The target is a VOC domain-containing protein from Devosia.

Target sequence: MPVIERVLYNILSSDIGKSASFYRHLGNFDKIYTSDWYIVLAVPEHVGFQLGIIAANSEYTPKEVRGTPAGGYLTLVVDDVHAAVERARAMDAAVIQEPVALGYGQTQALIRDPDGNVVDVSTPTEKLARQT

Starting minibinder: SKEEEELIAEMKEDAKEDARKIIEEAKETGKVEEIPDKAAEAYRKLREKYPDVPPAIVAKSLVDALIPAGVMANVPVSQEELEERINQ

Predicted structure:
């Protein structure tokens, strides 16, 4: 059986600097690789997941992934979804869904990143109650 | 021209192989600080093999190959350090 050694998820971007700024403004992402066509972000205490931001027109971007994203979305579990939405609004990001407490115990908002990807930003509802 | 495009494509394939070898060696030895020097050596050899390819295209092709090779192998690389060393 093959062993999965690491998980890196790539999103396509038309302006990787703007995309990286967007995600770093929402939360505690660090740039761990930077170039003029590929930026990789990671959360400092969670080394097992990395978010790649790759230029859509890079020669290293597979042609099969180009086009409108379909069938997948990123979830960022954060300590305060309301603060994250306020930061998204300050960047003029589209807020598709305001924070709403869902039946499975998450308070969820939906926003769009600079390329139109839907991003789920969620905080456990009990955690929000304790922060008040 | 087609001939120039084919020459550049050939050089780029060599650059990708050079990047792969440089990153593999760094991972095996743990000497990631040597990557810029190894890149500069590869750059000089690519320049000798492909004298009709503009130097800037050779340099960018090698750096562009090293970045994803480093990312995929979980080996630190810096575009700035690579470019500084190659352009010396």

All structures here are computed, and every verdict on binding rests on a prediction of the interface, not on a measurement.

Q: What does Met72Arg, in the binder's third helix, do?

A: This variant is predicted to bind better than the starting design and becomes the parent sequence. Methionine and arginine both hydrogen-bond to the target's Arg6 through the backbone, so the contacts do not explain the gain.

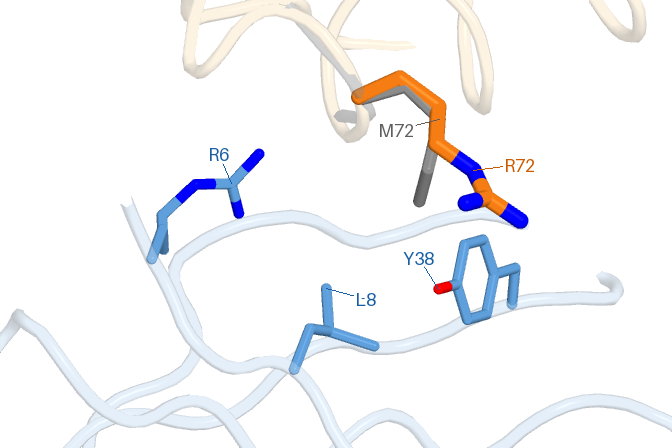
Met72Arg near target Arg6, Leu8 and Tyr38, with the old side chain gray, the new one orange and target residues blue. Here and below, any dashes link polar atoms that lie close in one sampled model; some don't hold up in repeat predictions, and the text doesn't count them.

Q: How does Gln79Arg fare in the fourth helix?

A: It ranks far lower, and the edit is dropped. Gln79 rests against target Ser35 and hydrogen-bonds to the backbone of Asp36, whereas the variant cannot be placed reliably on the target. Arginine may be too long to keep that bond to the target's loop.

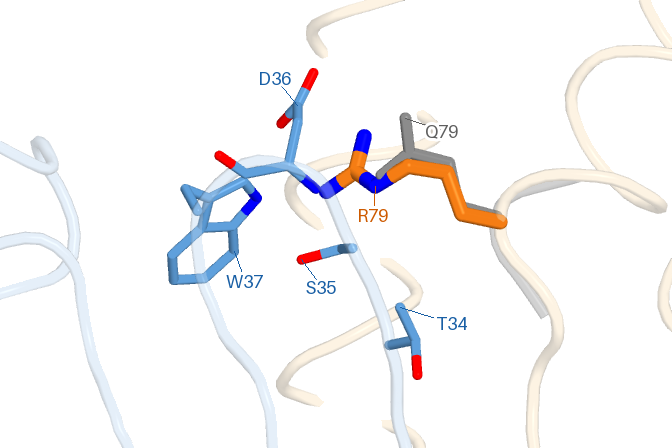
Gln79Arg laid onto the parent's pose, with target Thr34, Ser35, Asp36 and Trp37.

Q: What about Asn74Gln, in the loop after the third helix?

A: The variant is expected to be a much weaker binder, so Asn74 stays. Asparagine lies against target Arg6; with glutamine, the modelled complex becomes uncertain. The amide is the same but sits a methylene farther out, which suggests that length matters here.

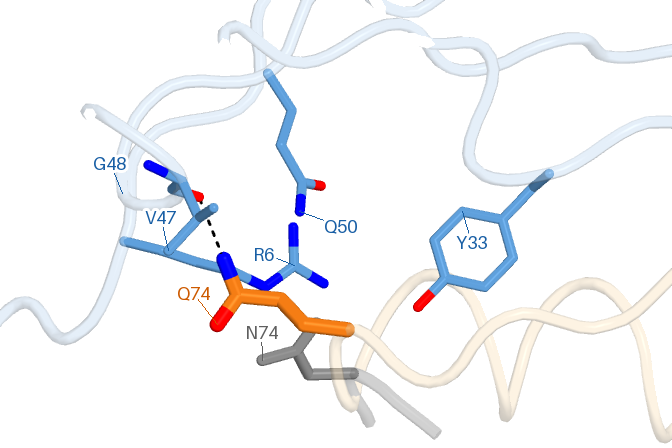
Asn74Gln with target Arg6, Tyr33, Val47, Gly48 and Gln50.

Q: What follows from Ser61Phe in the third helix?

A: It underperforms the parent sequence in silico by a wide margin and is discarded. Ser61 only grazes target Tyr60, and the phenylalanine variant has no dependable binding arrangement. A large ring could crowd Tyr60 or the binder's own helices.

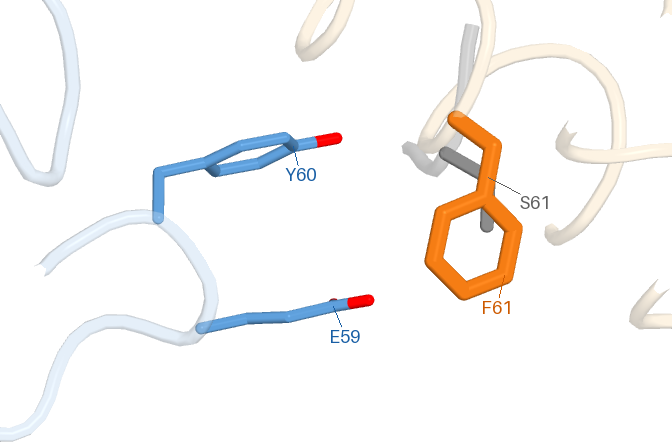
Ser61Phe beside target Glu59 and Tyr60.

Q: How does Arg72Ser compare with the parent sequence?

A: It is predicted to bind far worse, and arginine is kept. The backbone hydrogen bond to target Arg6 survives, but the binder's Val77 loses contact with target Tyr33. Methionine and arginine are both long and favor helices, so serine may give less support to the helix end and the loop beyond it.

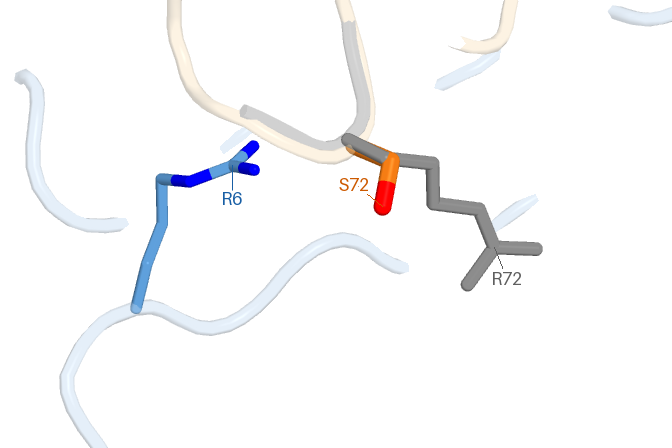
Arg72Ser next to target Arg6.

Q: What is the effect of Asp64Gln, midway along the third helix?

A: This variant ranks far worse and is set aside. Asp64 lies against target Trp37 and hydrogen-bonds to it, despite being near the similarly charged Asp36. Glutamine removes that charge, yet leaves the binder's placement in doubt. Its longer reach may spoil the fit with Trp37.

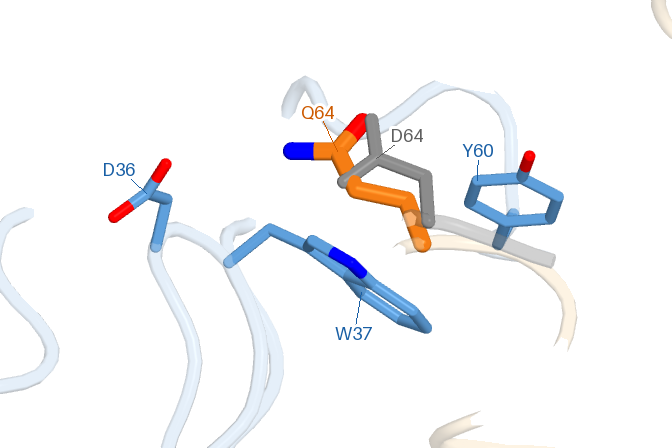
Asp64Gln with target Asp36, Trp37 and Tyr60.

Q: What happens with Pro76Ala, in the loop before the fourth helix?

A: A much weaker binder is expected, so proline remains. Either residue merely brushes target Tyr33, but with alanine the neighboring Val77 comes away from that ring. Proline restricts backbone rotation and probably holds the loop in a shape that brings Val77 to the target.

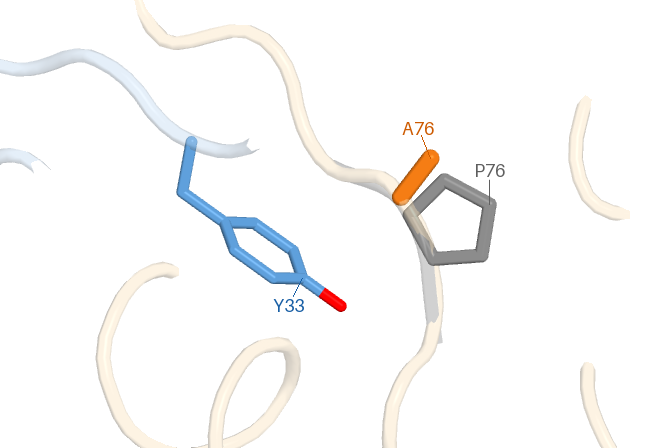
Pro76Ala near target Tyr33.

Q: How does the loop edit Asn74Asp turn out?

A: It ranks about level with the parent sequence and is not adopted. Aspartate lies against target Arg6 just as asparagine does, and its negative charge brings no evident benefit. Alongside the glutamine result, this suggests that size counts for more than charge at position 74.

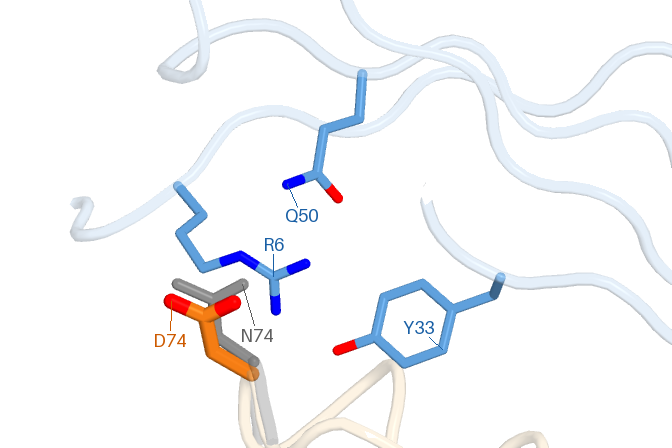
Asn74Asp with target Arg6, Tyr33 and Gln50.

Q: And Asp64Glu?

A: Predicted binding is far worse, and Asp64 is retained. No trustworthy complex emerges to show whether the contact and hydrogen bond with target Trp37 persist. Glutamate keeps the charge but shares glutamine's extra methylene, so length is the likely problem for both.

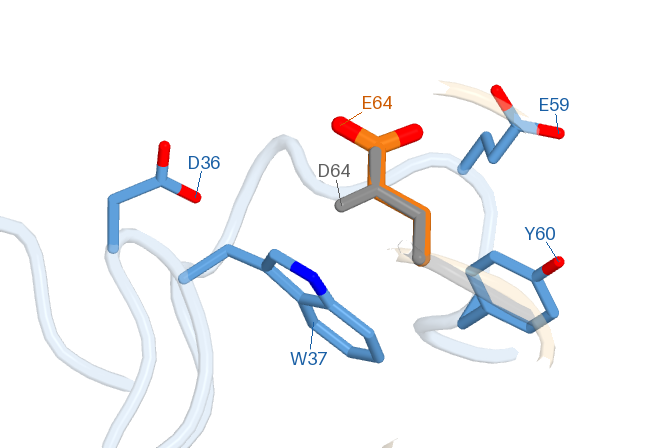
Asp64Glu superimposed on the parent's pose, with target Asp36, Trp37, Glu59 and Tyr60.

Q: What does Arg72Pro do at the end of the third helix?

A: It ranks far lower and is rejected. Arg72 has a backbone hydrogen bond with target Arg6, while the proline variant finds no convincing position on the target. Proline lacks a backbone NH and may distort the turn of helix that faces Arg6.

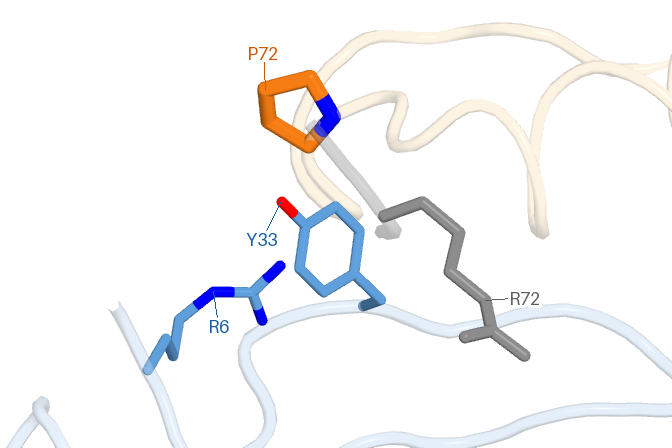
Arg72Pro laid onto the parent's pose, with target Arg6 and Tyr33.

Q: How does the loop respond to Val75Ala?

A: The variant underperforms heavily in silico, leaving the parent sequence unchanged. Val75 hydrogen-bonds to target Tyr33 through the backbone. Alanine could in principle do the same, but its modelled complex is unreliable. Valine's branched side chain may steady the loop so that the bond can form.

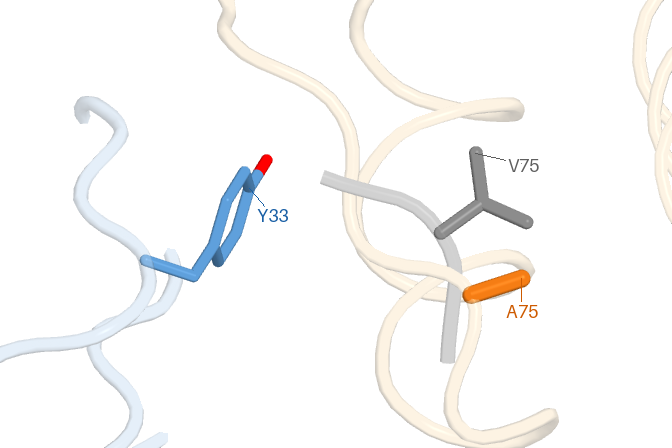
Val75Ala beside target Tyr33.

Q: What comes of Asp64Arg?

A: It is expected to be a far weaker binder and is not kept. A positive charge might seem a natural partner for target Asp36, but replacing the aspartate that contacts Trp37 again makes the docking uncertain. Negative, neutral and positive replacements have now fared alike, and all are longer than aspartate, which points to fit more than charge.

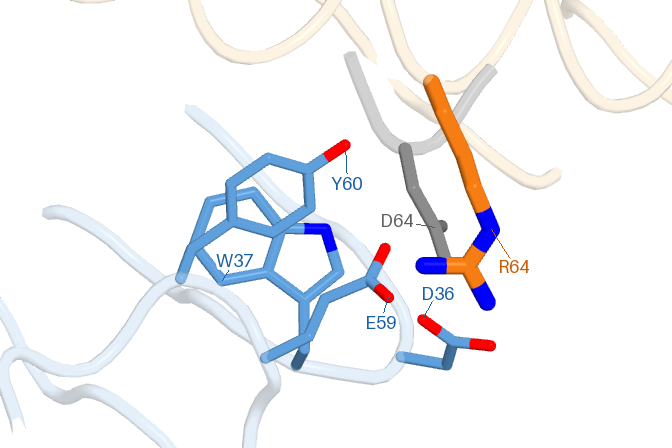
Asp64Arg with target Asp36, Trp37, Glu59 and Tyr60.

Q: What changes with Gly70Ala, late in the third helix?

A: Predicted binding is essentially unchanged, and glycine stays. Both residues make a backbone hydrogen bond with target Tyr33. There appears to be room for a methyl group, though nothing is gained by adding it.

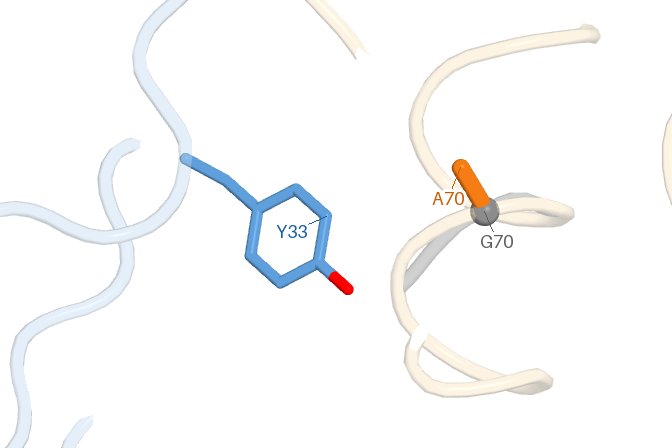
Gly70Ala next to target Tyr33.

Q: How does Lys60Arg, earlier in the same helix, perform?

A: It ranks far worse, so the parent sequence keeps its lysine. Lys60 forms a salt bridge with target Asp36, and with arginine the binder has no well-defined placement. Positive charge alone is apparently not enough: the broad, flat guanidinium group may not fit where lysine's compact amine does.

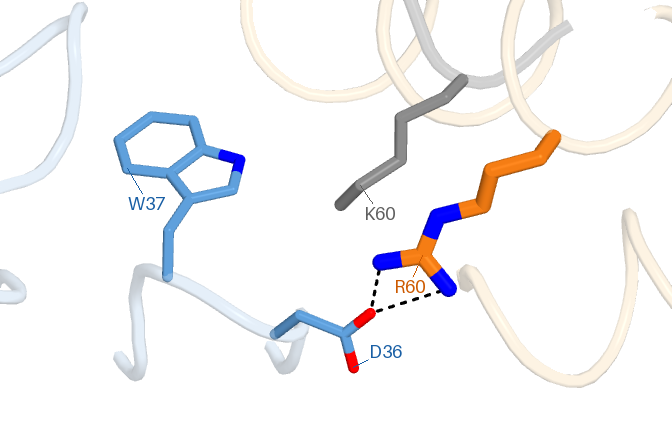
Lys60Arg with target Asp36 and Trp37.

Q: What is the result of Pro68Phe, within the third helix?

A: This variant far outperforms the parent sequence in silico and takes its place. Like proline, phenylalanine nestles against target Trp37 and Tyr60, but it offers those aromatic rings a larger nonpolar surface. Removing proline may also make the helix more regular, and either effect could underlie the gain. Elsewhere, the binder's Lys16 gains a salt bridge with target Glu59, while Arg72 loses its backbone hydrogen bond to target Arg6.

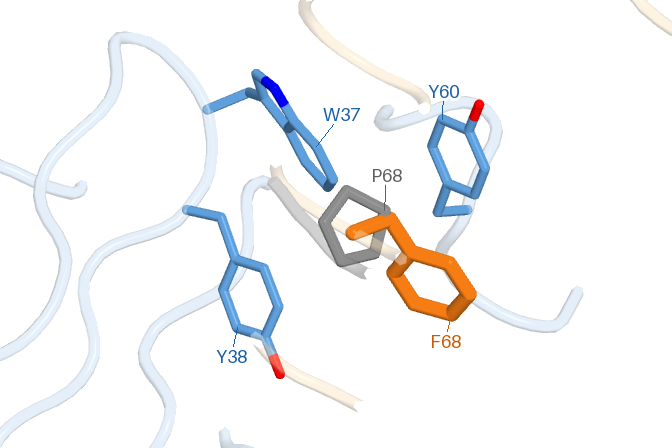
Pro68Phe among target Trp37, Tyr38 and Tyr60.

Q: What does Arg72Pro do now that Phe68 is present?

A: It is again predicted to bind far worse, and Arg72 stays. Arginine now makes only glancing contact with target Arg6, yet proline still leaves the complex poorly defined. This suggests that proline harms the local backbone shape, beyond any effect on the earlier hydrogen bond.

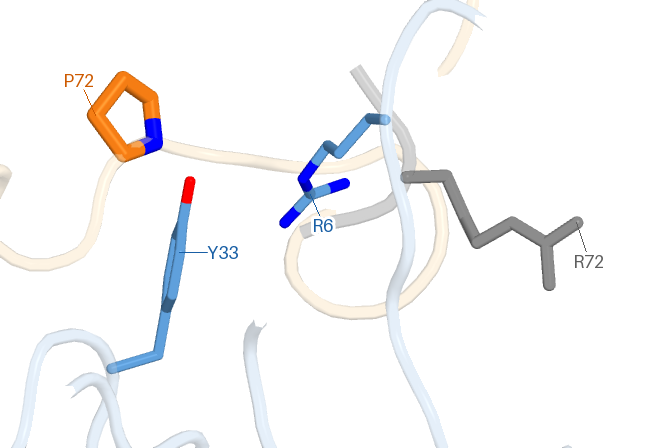
Arg72Pro superimposed on the pose of the Phe68 parent, with target Arg6 and Tyr33.

Q: How does Ile67Val fare in the third helix?

A: It ranks about the same as the parent sequence, which keeps isoleucine. Both branched, nonpolar side chains sit against target Ser35 and Trp37, so isoleucine's extra carbon seems dispensable.

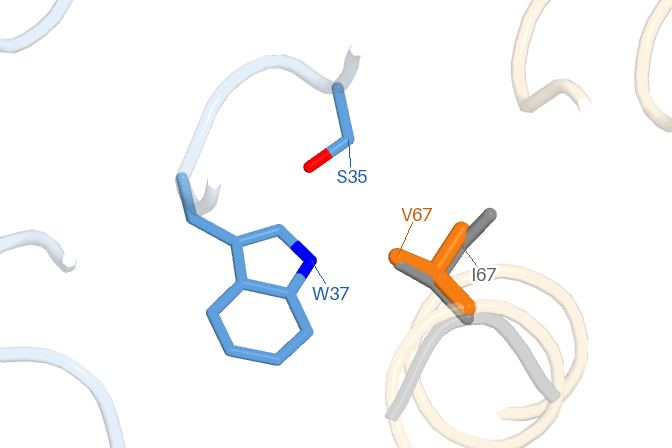
Ile67Val with target Ser35 and Trp37.

Q: What about Lys12Leu, over in the first helix?

A: The variant is expected to bind about as well as the parent sequence and is not taken up. Lysine's salt bridge with target Glu59 gives way to simple contact by leucine, and the binder's Lys16 now also leans against Glu59. That packing may offset the lost charge pair, or the pair may have contributed little.

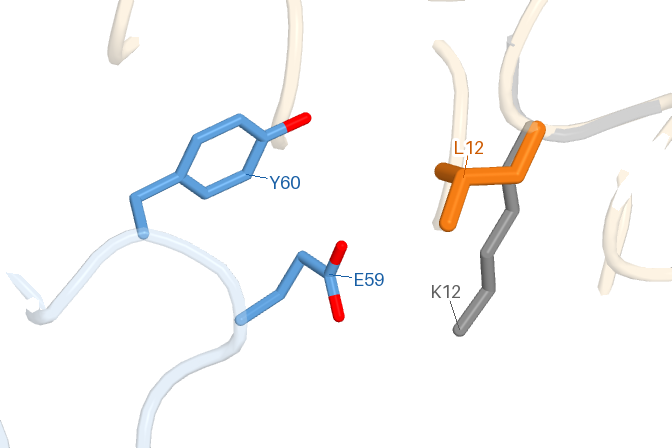
Lys12Leu near target Glu59 and Tyr60.

Q: What is the outcome of Asp64Asn?

A: It performs much like the parent sequence in silico, and aspartate stays. Asparagine keeps the hydrogen bond and close contact with target Trp37 and removes the negative charge near Asp36, although the binder's Lys16 loses its salt bridge with target Glu59. A short polar side chain appears to be what position 64 needs, with the caveat that the longer ones were tested before Phe68 arrived.

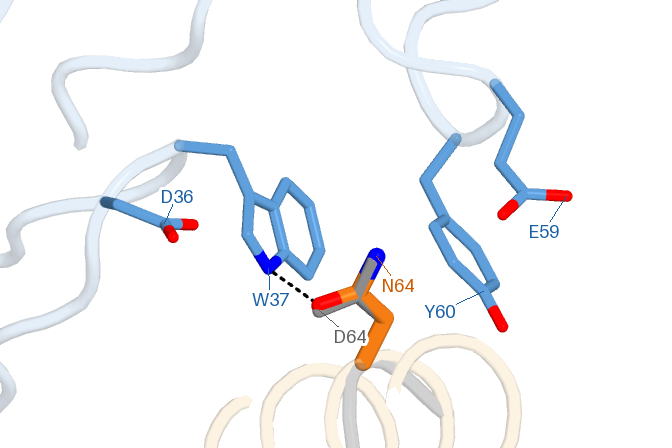
Asp64Asn with target Asp36, Trp37, Glu59 and Tyr60.

The best design overall carries Pro68Phe + Met72Arg. It ranks far higher than the starting design, and its interface is predicted with confidence.

Final sequence: SKEEEELIAEMKEDAKEDARKIIEEAKETGKVEEIPDKAAEAYRKLREKYPDVPPAIVAKSLVDALIFAGVRANVPVSQEELEERINQ

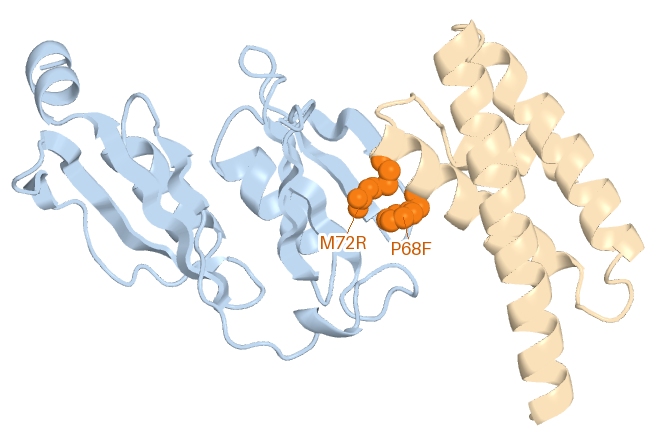
The final complex, with the target pale blue, the binder pale orange and the side chains that differ from the start as orange spheres.

Against this target, the predictions favor a binder whose third helix and following loop cover an aromatic surface. Target Trp37 and Tyr60 suit phenylalanine at binder position 68, the source of the largest predicted gain. Beside it, isoleucine or valine serves at 67, and position 64 needs a short hydrogen-bonding residue, aspartate or asparagine. Val71, which was never varied, lies against target Tyr33, Tyr38 and Val40.

Around target Tyr33 and Arg6, backbone shape appears to matter most. The predictions favor glycine or alanine at binder position 70, arginine at 72, asparagine or aspartate at 74, and keeping Val75 and Pro76, which probably position Val77 against Tyr33. At target Asp36, they favor the binder's Lys60 for the salt bridge and Gln79 for the hydrogen bond to the backbone. The binder's Lys12 and Lys16 pair with target Glu59, though neither salt bridge looks essential.

The predictions argue against longer side chains at binder positions 64 and 74, arginine at 60 or 79, a bulky ring at 61, serine or proline at 72, and alanine at 75 or 76. Where a polar contact already fits, matching its length and shape appears more useful than adding a complementary charge.